# Minibinder variants against a lysozyme

The target is a lysozyme from Gammaproteobacteria.

Target sequence: MSTNRKGIDLSHFQGDVDFKKVSEAGIEYAFIKATEGATLQDAKYTTYRTDARAVGIKTGAYHYFRALSSTPEAQRDNIVSTLAAAGFDASTEFFAIDAELEGNEKATPDEMAENLHKLLVLLENEKILQGKKPFIYCDNNFWANNISGDKYAFSEYPLWIANWNVSEPKVPATWKEAGKSWSIWQHSNKGRIDGIEADVDLDWVRI

Starting binder sequence: MTFEVEIRNGKRWLLIKATFPRADGSKPIELRFQVQYKPGKLTEEQLVEIVETVISHGGRKITKEDLQKDLDELREKAKQ

In silico complex, binder last:
């Protein structure tokens, strides 16, 4: 196991960010919201990516998954076009799918699992990801209650687990039973980091 | 919800801003998204998805009148 490194994850909610101060505070990774659904891009993605990289912070992009309101193919197209326009480089950057209940409440566990898996497979076959598998971001409660069974090999995707204010995150059964653990752990949603006026999500990174 | 058109490096962007009050009276939820588009090429399904997606983050019930007003404004801006 490598040493845990400090990361943040953020979106336009964090407003103007001084990434020099963020770097001086010891933050080494920034995971930045790029897209949501078939059409939306986060208004700060390109700016945050540019500014973080200018001060040596390693970046990643994440996509907010829409299980029913957008098809997997349309979401893949939105992701790929957005990442390409920004100059995303999978050899130095990370990509994740943010799987959450908000906005997806009408999806059954079967629909959630099927459409999430379709999107993941579409993306890992895109040249812009250079054969790398997207991370799956989730929390335990969401995963256990909204992702049907063992129909799909989700353990093949690296895990970004959200589990706040605990000393050790609980790894979902999907990964635990496959002998896998987490790669990124979102351990707080109330971070206070110099350079960011709002609360920000804090991550431990062991990639 | 407000919609503005911006051109960056020859590409058209629809800038989307929305502000929603929180139930507990704390700071409003401020949403900022953008969509790269070509005039007249966003489908009705895409326009509806944009409005509904932004509203889903607001935490409020929305009336049919509010949804239609935002959709009408977006539809007009997407032609520019």
């Amino acid at each position: 196991m490598s040493t845990n490194r400090k990361g943040i994850d953020l979106s336009h909610f964090q407003g103007d960010v001084d990434f020099k101060k963020v770097s001086e505070a010891g933050i080494e990774y920034a995971f930045i919201k790029a897209t949501e659904g078939a059409t939306l891009q986060d208004a700060k993605y390109t700016t945050y990516r540019t500014d973080a990289r200018a001060v040596g912070i390693k970046t990643g992009a994440y996509h907010y998954f829409r299980a029913l309101s957008s098809t997997p193919e349309a979401q893949r197209d939105n992701i790929v076009s957005t990442l390409a326009a920004a100059g995303f480089d999978a050899s130095t950057e990370f990509f994740a799918i943010d799987a959450e209940l908000e906005g997806n409440e009408k999806a059954t566990p079967d629909e959630m699992a099927e459409n999430l898996h379709k999107l993941l497979v579409l993306l890992e076959n895109e040249k812009i990801l250079q054969g790398k598998k997207p991370f799956i971001y989730c929390d335990n409660n969401f995963w256990a209650n909204n992702i049907s069974g063992d129909k799909y090999a989700f353990s093949e995707y690296p895990l970004w687990i959200a589990n706040w204010n605990v000393s050790e995150p609980k790894v979902p059964a999907t990964w635990k039973e496959a002998g896998k653990s987490w790669s990124i752990w979102q351990h707080s949603n109330k971070g206070r980091i110099d350079g960011i006026e709002a609360d920000v999500d804090l991550d431990w990174v062991r990639i | 919800m407000t919609f503005e058109v911006e051109i960056r490096n020859g590409k058209r962007w629809l800038l989307i801003k929305a502000t929603f009050p929180r139930a507990d009276g704390s700071k409003p939820i401020e949403l900022r998204f953008q969509v790269q588009y070509k005039p007249g090429k966003l489908t009705e399904e895409q326009l509806v998805e944009i409005v509904e997606t932004v509203i889903s983050h607001g935490g409020r019930k929305i009336t049919k009148e509010d949804l239609q007003k935002d959709l009408d404004e977006l539809r007009e801006k997407a032609k520019q």

All structures and effects on binding described here are computed, not measured.

## The binder's strand 3 and helix 1

Trial 1: What do I29L in strand 3 and H57Y in helix 1 do together?

Result: The pair is predicted to be deleterious relative to the start, which remains the reference (the best design so far). Neither design has a reliably modelled pose, so contacts cannot explain why.

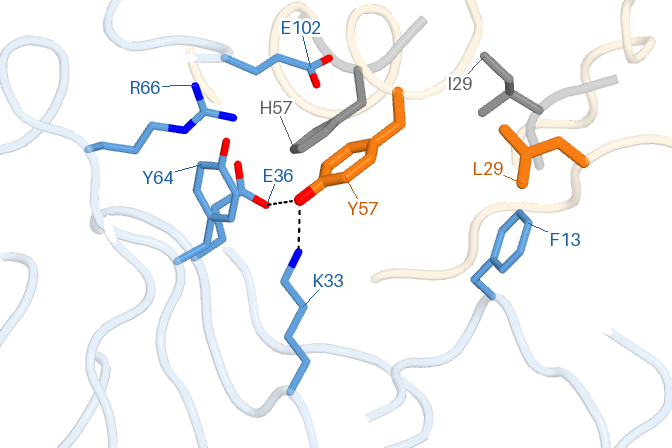
H57Y and I29L, with old side chains in gray, new ones in orange, and target F13, K33, E36, Y64, R66 and E102 in blue. Throughout, dashed lines are the polar contacts of just the one model drawn; some don't hold up in repeat predictions, and the text doesn't count them.

Trial 2: How does the binder fare with L31M in strand 3 and E49G in helix 1?

Result: These swaps are expected to reduce affinity. Glycine can destabilize a helix, but the pose is still uncertain and neither swap can be singled out.

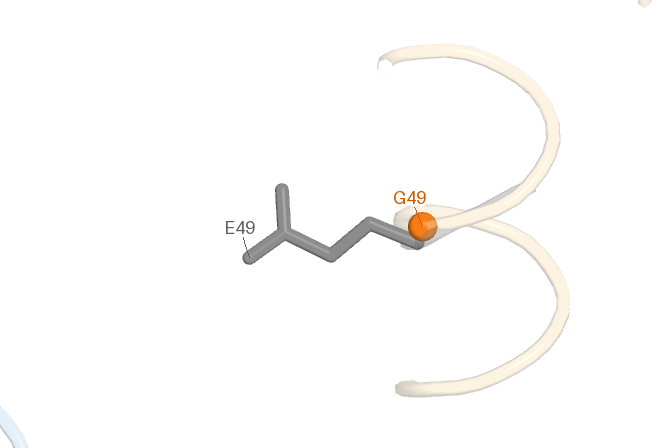
E49G, with the old binder laid onto the new pose and no target residue near enough to draw.

Trial 3: What about E49Q alone?

Result: Replacing this acid with its amide is predicted to be deleterious. The charge may matter, although there is no dependable pose to support that inference.

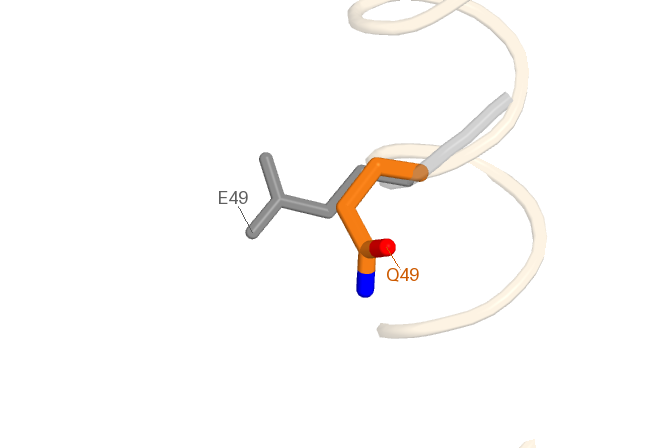
E49Q, with the old binder superimposed on the new pose and no target residue within drawing range.

Trial 4: What follows from reversing a charge in strand 3 with R32E?

Result: The swap is expected to enhance affinity, and this variant becomes the reference. The binder now adopts a well-defined pose, in which E32 rests against target H12 and forms a backbone hydrogen bond to it. Its main chain also bonds to that of target A43. Removing a positive charge near target K44 may ease repulsion.

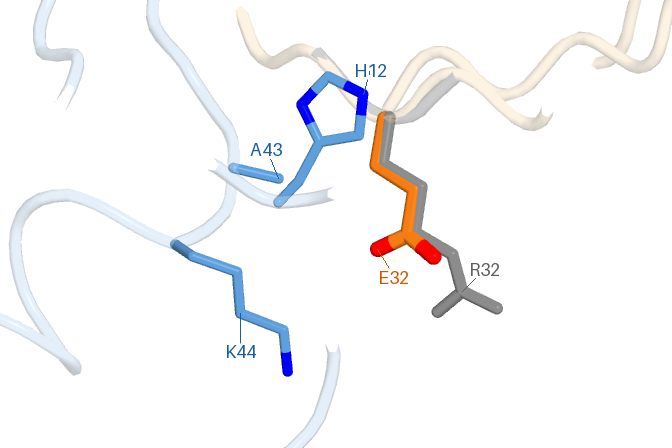
R32E beside target H12, A43 and K44.

Trial 5: Does I55Y in helix 1 make a difference?

Result: It is predicted to be beneficial and joins R32E in the reference. Neither isoleucine nor tyrosine touches the target consistently here, so the contacts leave the gain unexplained.

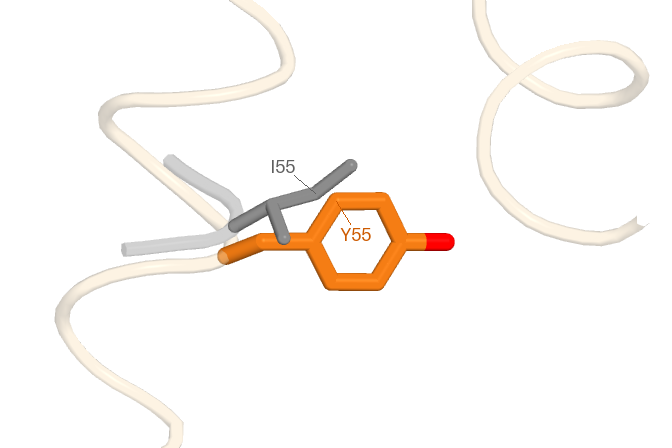
I55Y, with no target residue close enough to show.

## Around target T39 to A43

Trial 6: What happens when W13S in strand 2 accompanies Q46I in helix 1?

Result: The combination is expected to reduce affinity sharply. In the reference, binder W13 lies against target Q41 and binder Q46 against target T39, whereas the variant cannot be placed with confidence. Losing either contact could contribute.

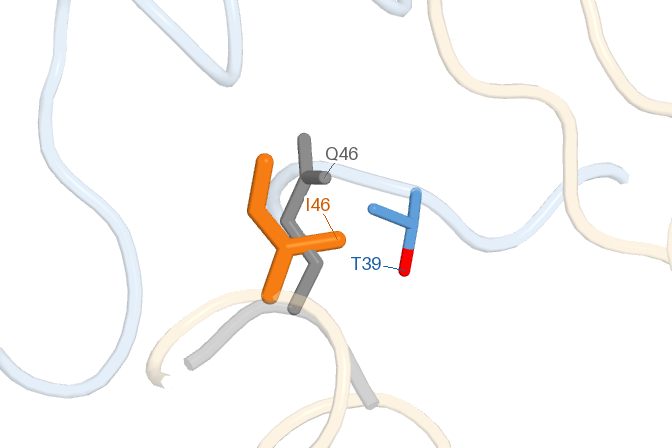
Q46I next to target T39.

Trial 7: How does Q34F in strand 3 compare with the reference?

Result: It is predicted to be strongly deleterious. Binder Q34 touches target Q41 and A43, and hydrogen-bonds to Q41 through both backbone and side chain. Phenylalanine keeps only the backbone bond and the A43 contact, which suggests that the polar amide matters.

Elsewhere, binder E32 gains contact with target A43. However, binder V35 parts from target L40, while target T39 loses its contact with binder Q46 and its hydrogen bond with binder E49.

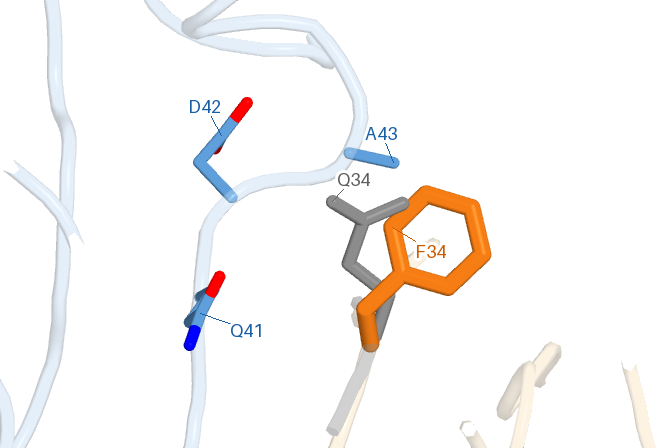
Q34F alongside target Q41, D42 and A43.

Trial 8: What is the effect of W13N by itself?

Result: This swap is expected to reduce affinity greatly. The tryptophan that met target Q41 is gone, and the pose becomes uncertain, as in trial 6. A small polar side chain probably cannot replace the broad ring, which may also support the binder's own fold.

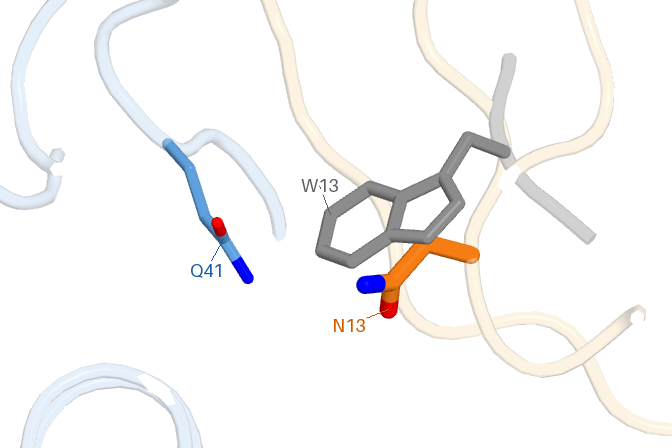
W13N near target Q41, with the variant laid onto the earlier design's pose.

## Around target H12 and F13

Trial 9: What does L31K do in strand 3?

Result: A strongly deleterious effect is predicted. Leucine sits against target F13, whereas lysine only grazes target H12, and binder E49 loses its hydrogen bond to target T39. The aromatic ring of F13 likely prefers a nonpolar partner to a charged one.

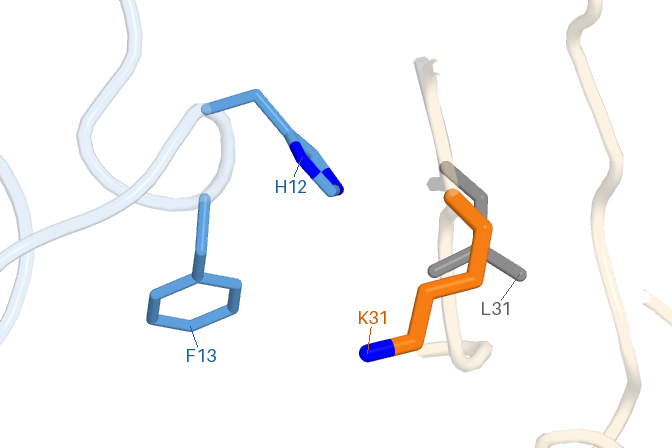
L31K with target H12 and F13.

Trial 10: How do F33Y in strand 3 and H57N in helix 1 fare together?

Result: They are expected to reduce affinity substantially. In the reference, binder F33 nestles against target H12 and L40, and binder H57 touches and hydrogen-bonds to target E36. The variant has no trustworthy pose. The added hydroxyl may be hard to bury, or the shorter asparagine may miss E36, but the trial cannot separate these possibilities.

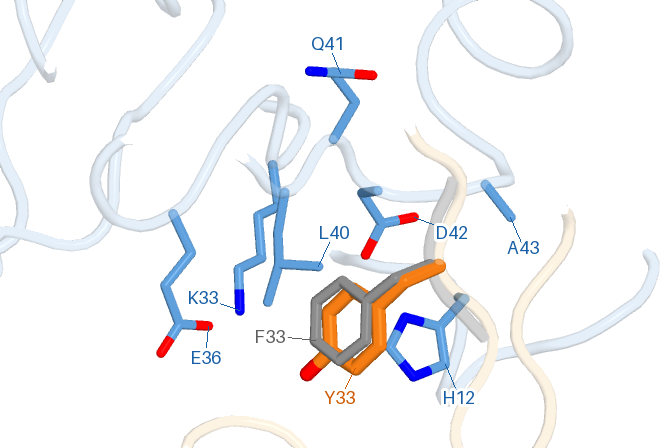
F33Y among target H12, K33, E36 and L40 to A43.

Trial 11: What comes of the neighbouring strand 3 swaps I29F and E30N?

Result: Together they are predicted to be deleterious. Binder I29 packs against target F13, which the larger F29 hardly reaches. Binder E30 only brushes target H12 and F13, while N30 makes a backbone hydrogen bond to H12. That gain may not offset the looser packing and a lost hydrogen bond between binder E49 and target T39.

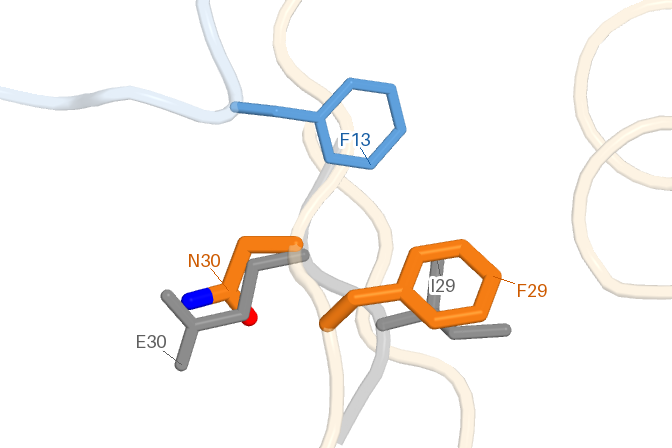
I29F and E30N near target F13.

Trial 12: What if strand 3 carries E32N?

Result: Asparagine is expected to reduce affinity. It preserves the backbone hydrogen bonds to target H12 and A43, still leans on H12 and adds packing against A43, so the contacts do not account for the decline.

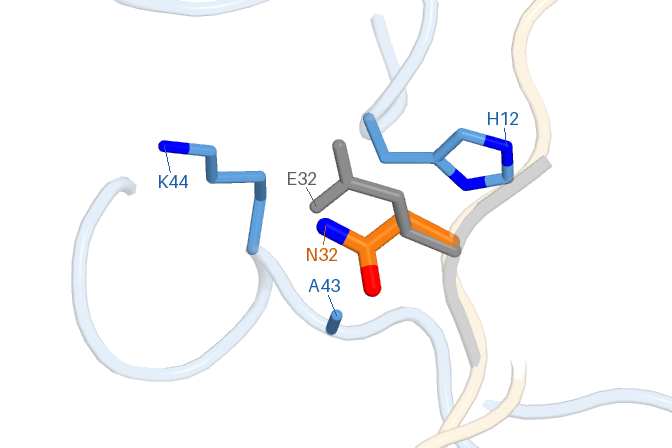
E32N beside target H12, A43 and K44.

Trial 13: And E32Y at the same position?

Result: This swap is predicted to be roughly neutral, and the reference keeps E32. Tyrosine makes the same contacts with target H12 and A43 as asparagine, yet about matches glutamate. A negative charge therefore seems dispensable, perhaps because a larger surface can compensate.

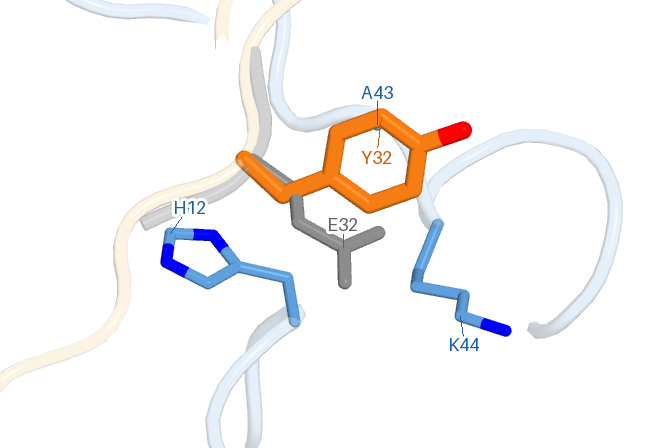
E32Y with target H12, A43 and K44.

## The helix face and the strands beside it

Trial 14: What do Q46H and S56R do in helix 1?

Result: The pair is expected to enhance affinity, and both swaps enter the reference. H46 retains glutamine's contact with target T39 and adds target A38. R56 trades serine's hydrogen bond to target R66 for a salt bridge with target E36 and packing against target Y64, E102 and G103. These gains may outweigh placing its positive charge near R66, though neither swap is tested alone.

Binder E49 also changes partners, giving up its hydrogen bond to target T39 for one to target S69 and touching target G37 and R66. Binder H57 no longer packs against target E36.

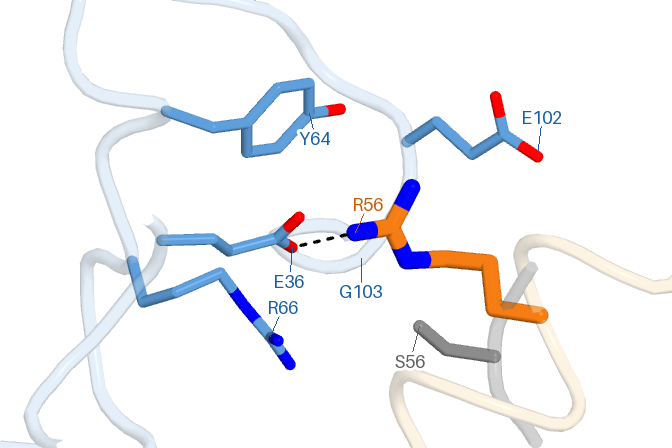
S56R amid target E36, Y64, R66, E102 and G103.

Trial 15: How does the binder respond to I16F in strand 2?

Result: The change is predicted to be deleterious. Isoleucine just skims target L40, and phenylalanine makes no lasting target contact. So small a difference explains little, though the ring might fit poorly within the binder.

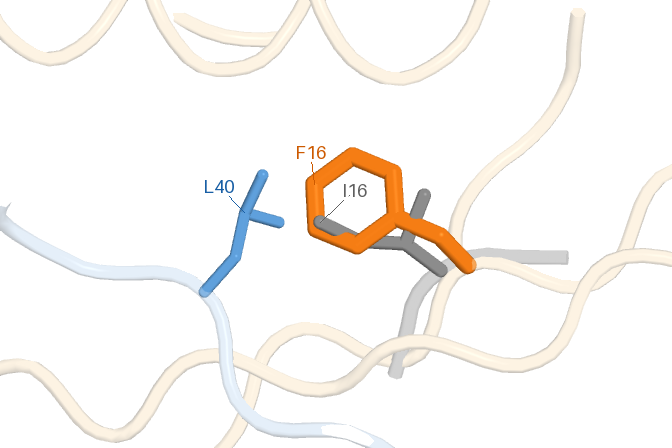
I16F near target L40.

Trial 16: What is the outcome of E32K in strand 3?

Result: Lysine is expected to reduce affinity. The backbone hydrogen bonds to target H12 and A43 persist, and K32 adds packing against H12 that E32 lacks in the current reference, but binder H57 loses touch with target F13. Since arginine also trails glutamate, a positive charge near target K44 may be unfavorable.

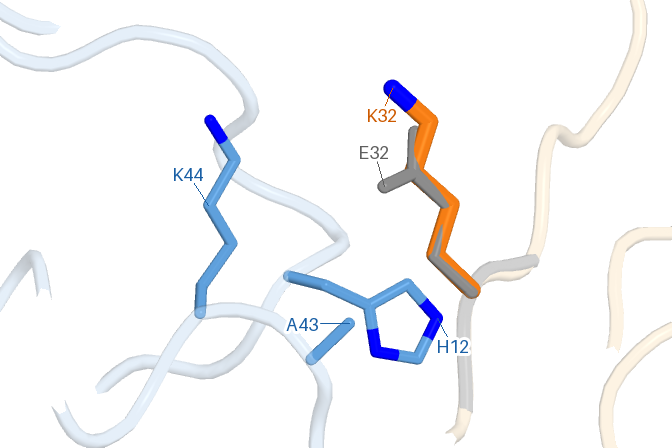
E32K next to target H12, A43 and K44.

## The whole interface

The best design is that of trial 14. It carries R32E, Q46H, I55Y and S56R, which together are expected to enhance affinity greatly over the start.

Its sequence: MTFEVEIRNGKRWLLIKATFPRADGSKPIELEFQVQYKPGKLTEEHLVEIVETVYRHGGRKITKEDLQKDLDELREKAKQ

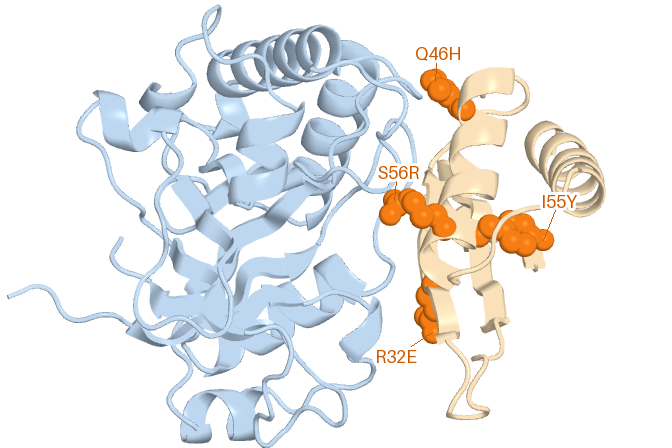
The final complex, with the target in pale blue, the binder in pale orange and side chains that differ from the start as orange spheres.

The predictions favor a binder whose strand 3 pairs with the backbone of target Q41 and A43 through positions 34 and 32. Glutamine suits 34, where it adds a side-chain hydrogen bond, and glutamate or tyrosine suits 32. Nonpolar binder residues L31, F33 and V35 cover target H12, F13, T39 and L40, while the large ring of binder W13 meets target Q41.

Along helix 1, the favored design uses H46 and I50 to pack against target A38 to L40, and polar side chains elsewhere. Binder E49 hydrogen-bonds to target S69, S70 and the A38 backbone, binder T53 to target R66, and binder H57 to target K33 and E36. Binder R56 supplies a long, positive partner for target E36.

The predictions most strongly disfavor a small polar residue at binder position 13, lysine at 31, phenylalanine at 34, and F33Y combined with H57N. They also argue against a positive charge or asparagine at 32, glutamine at 49 and phenylalanine at 16.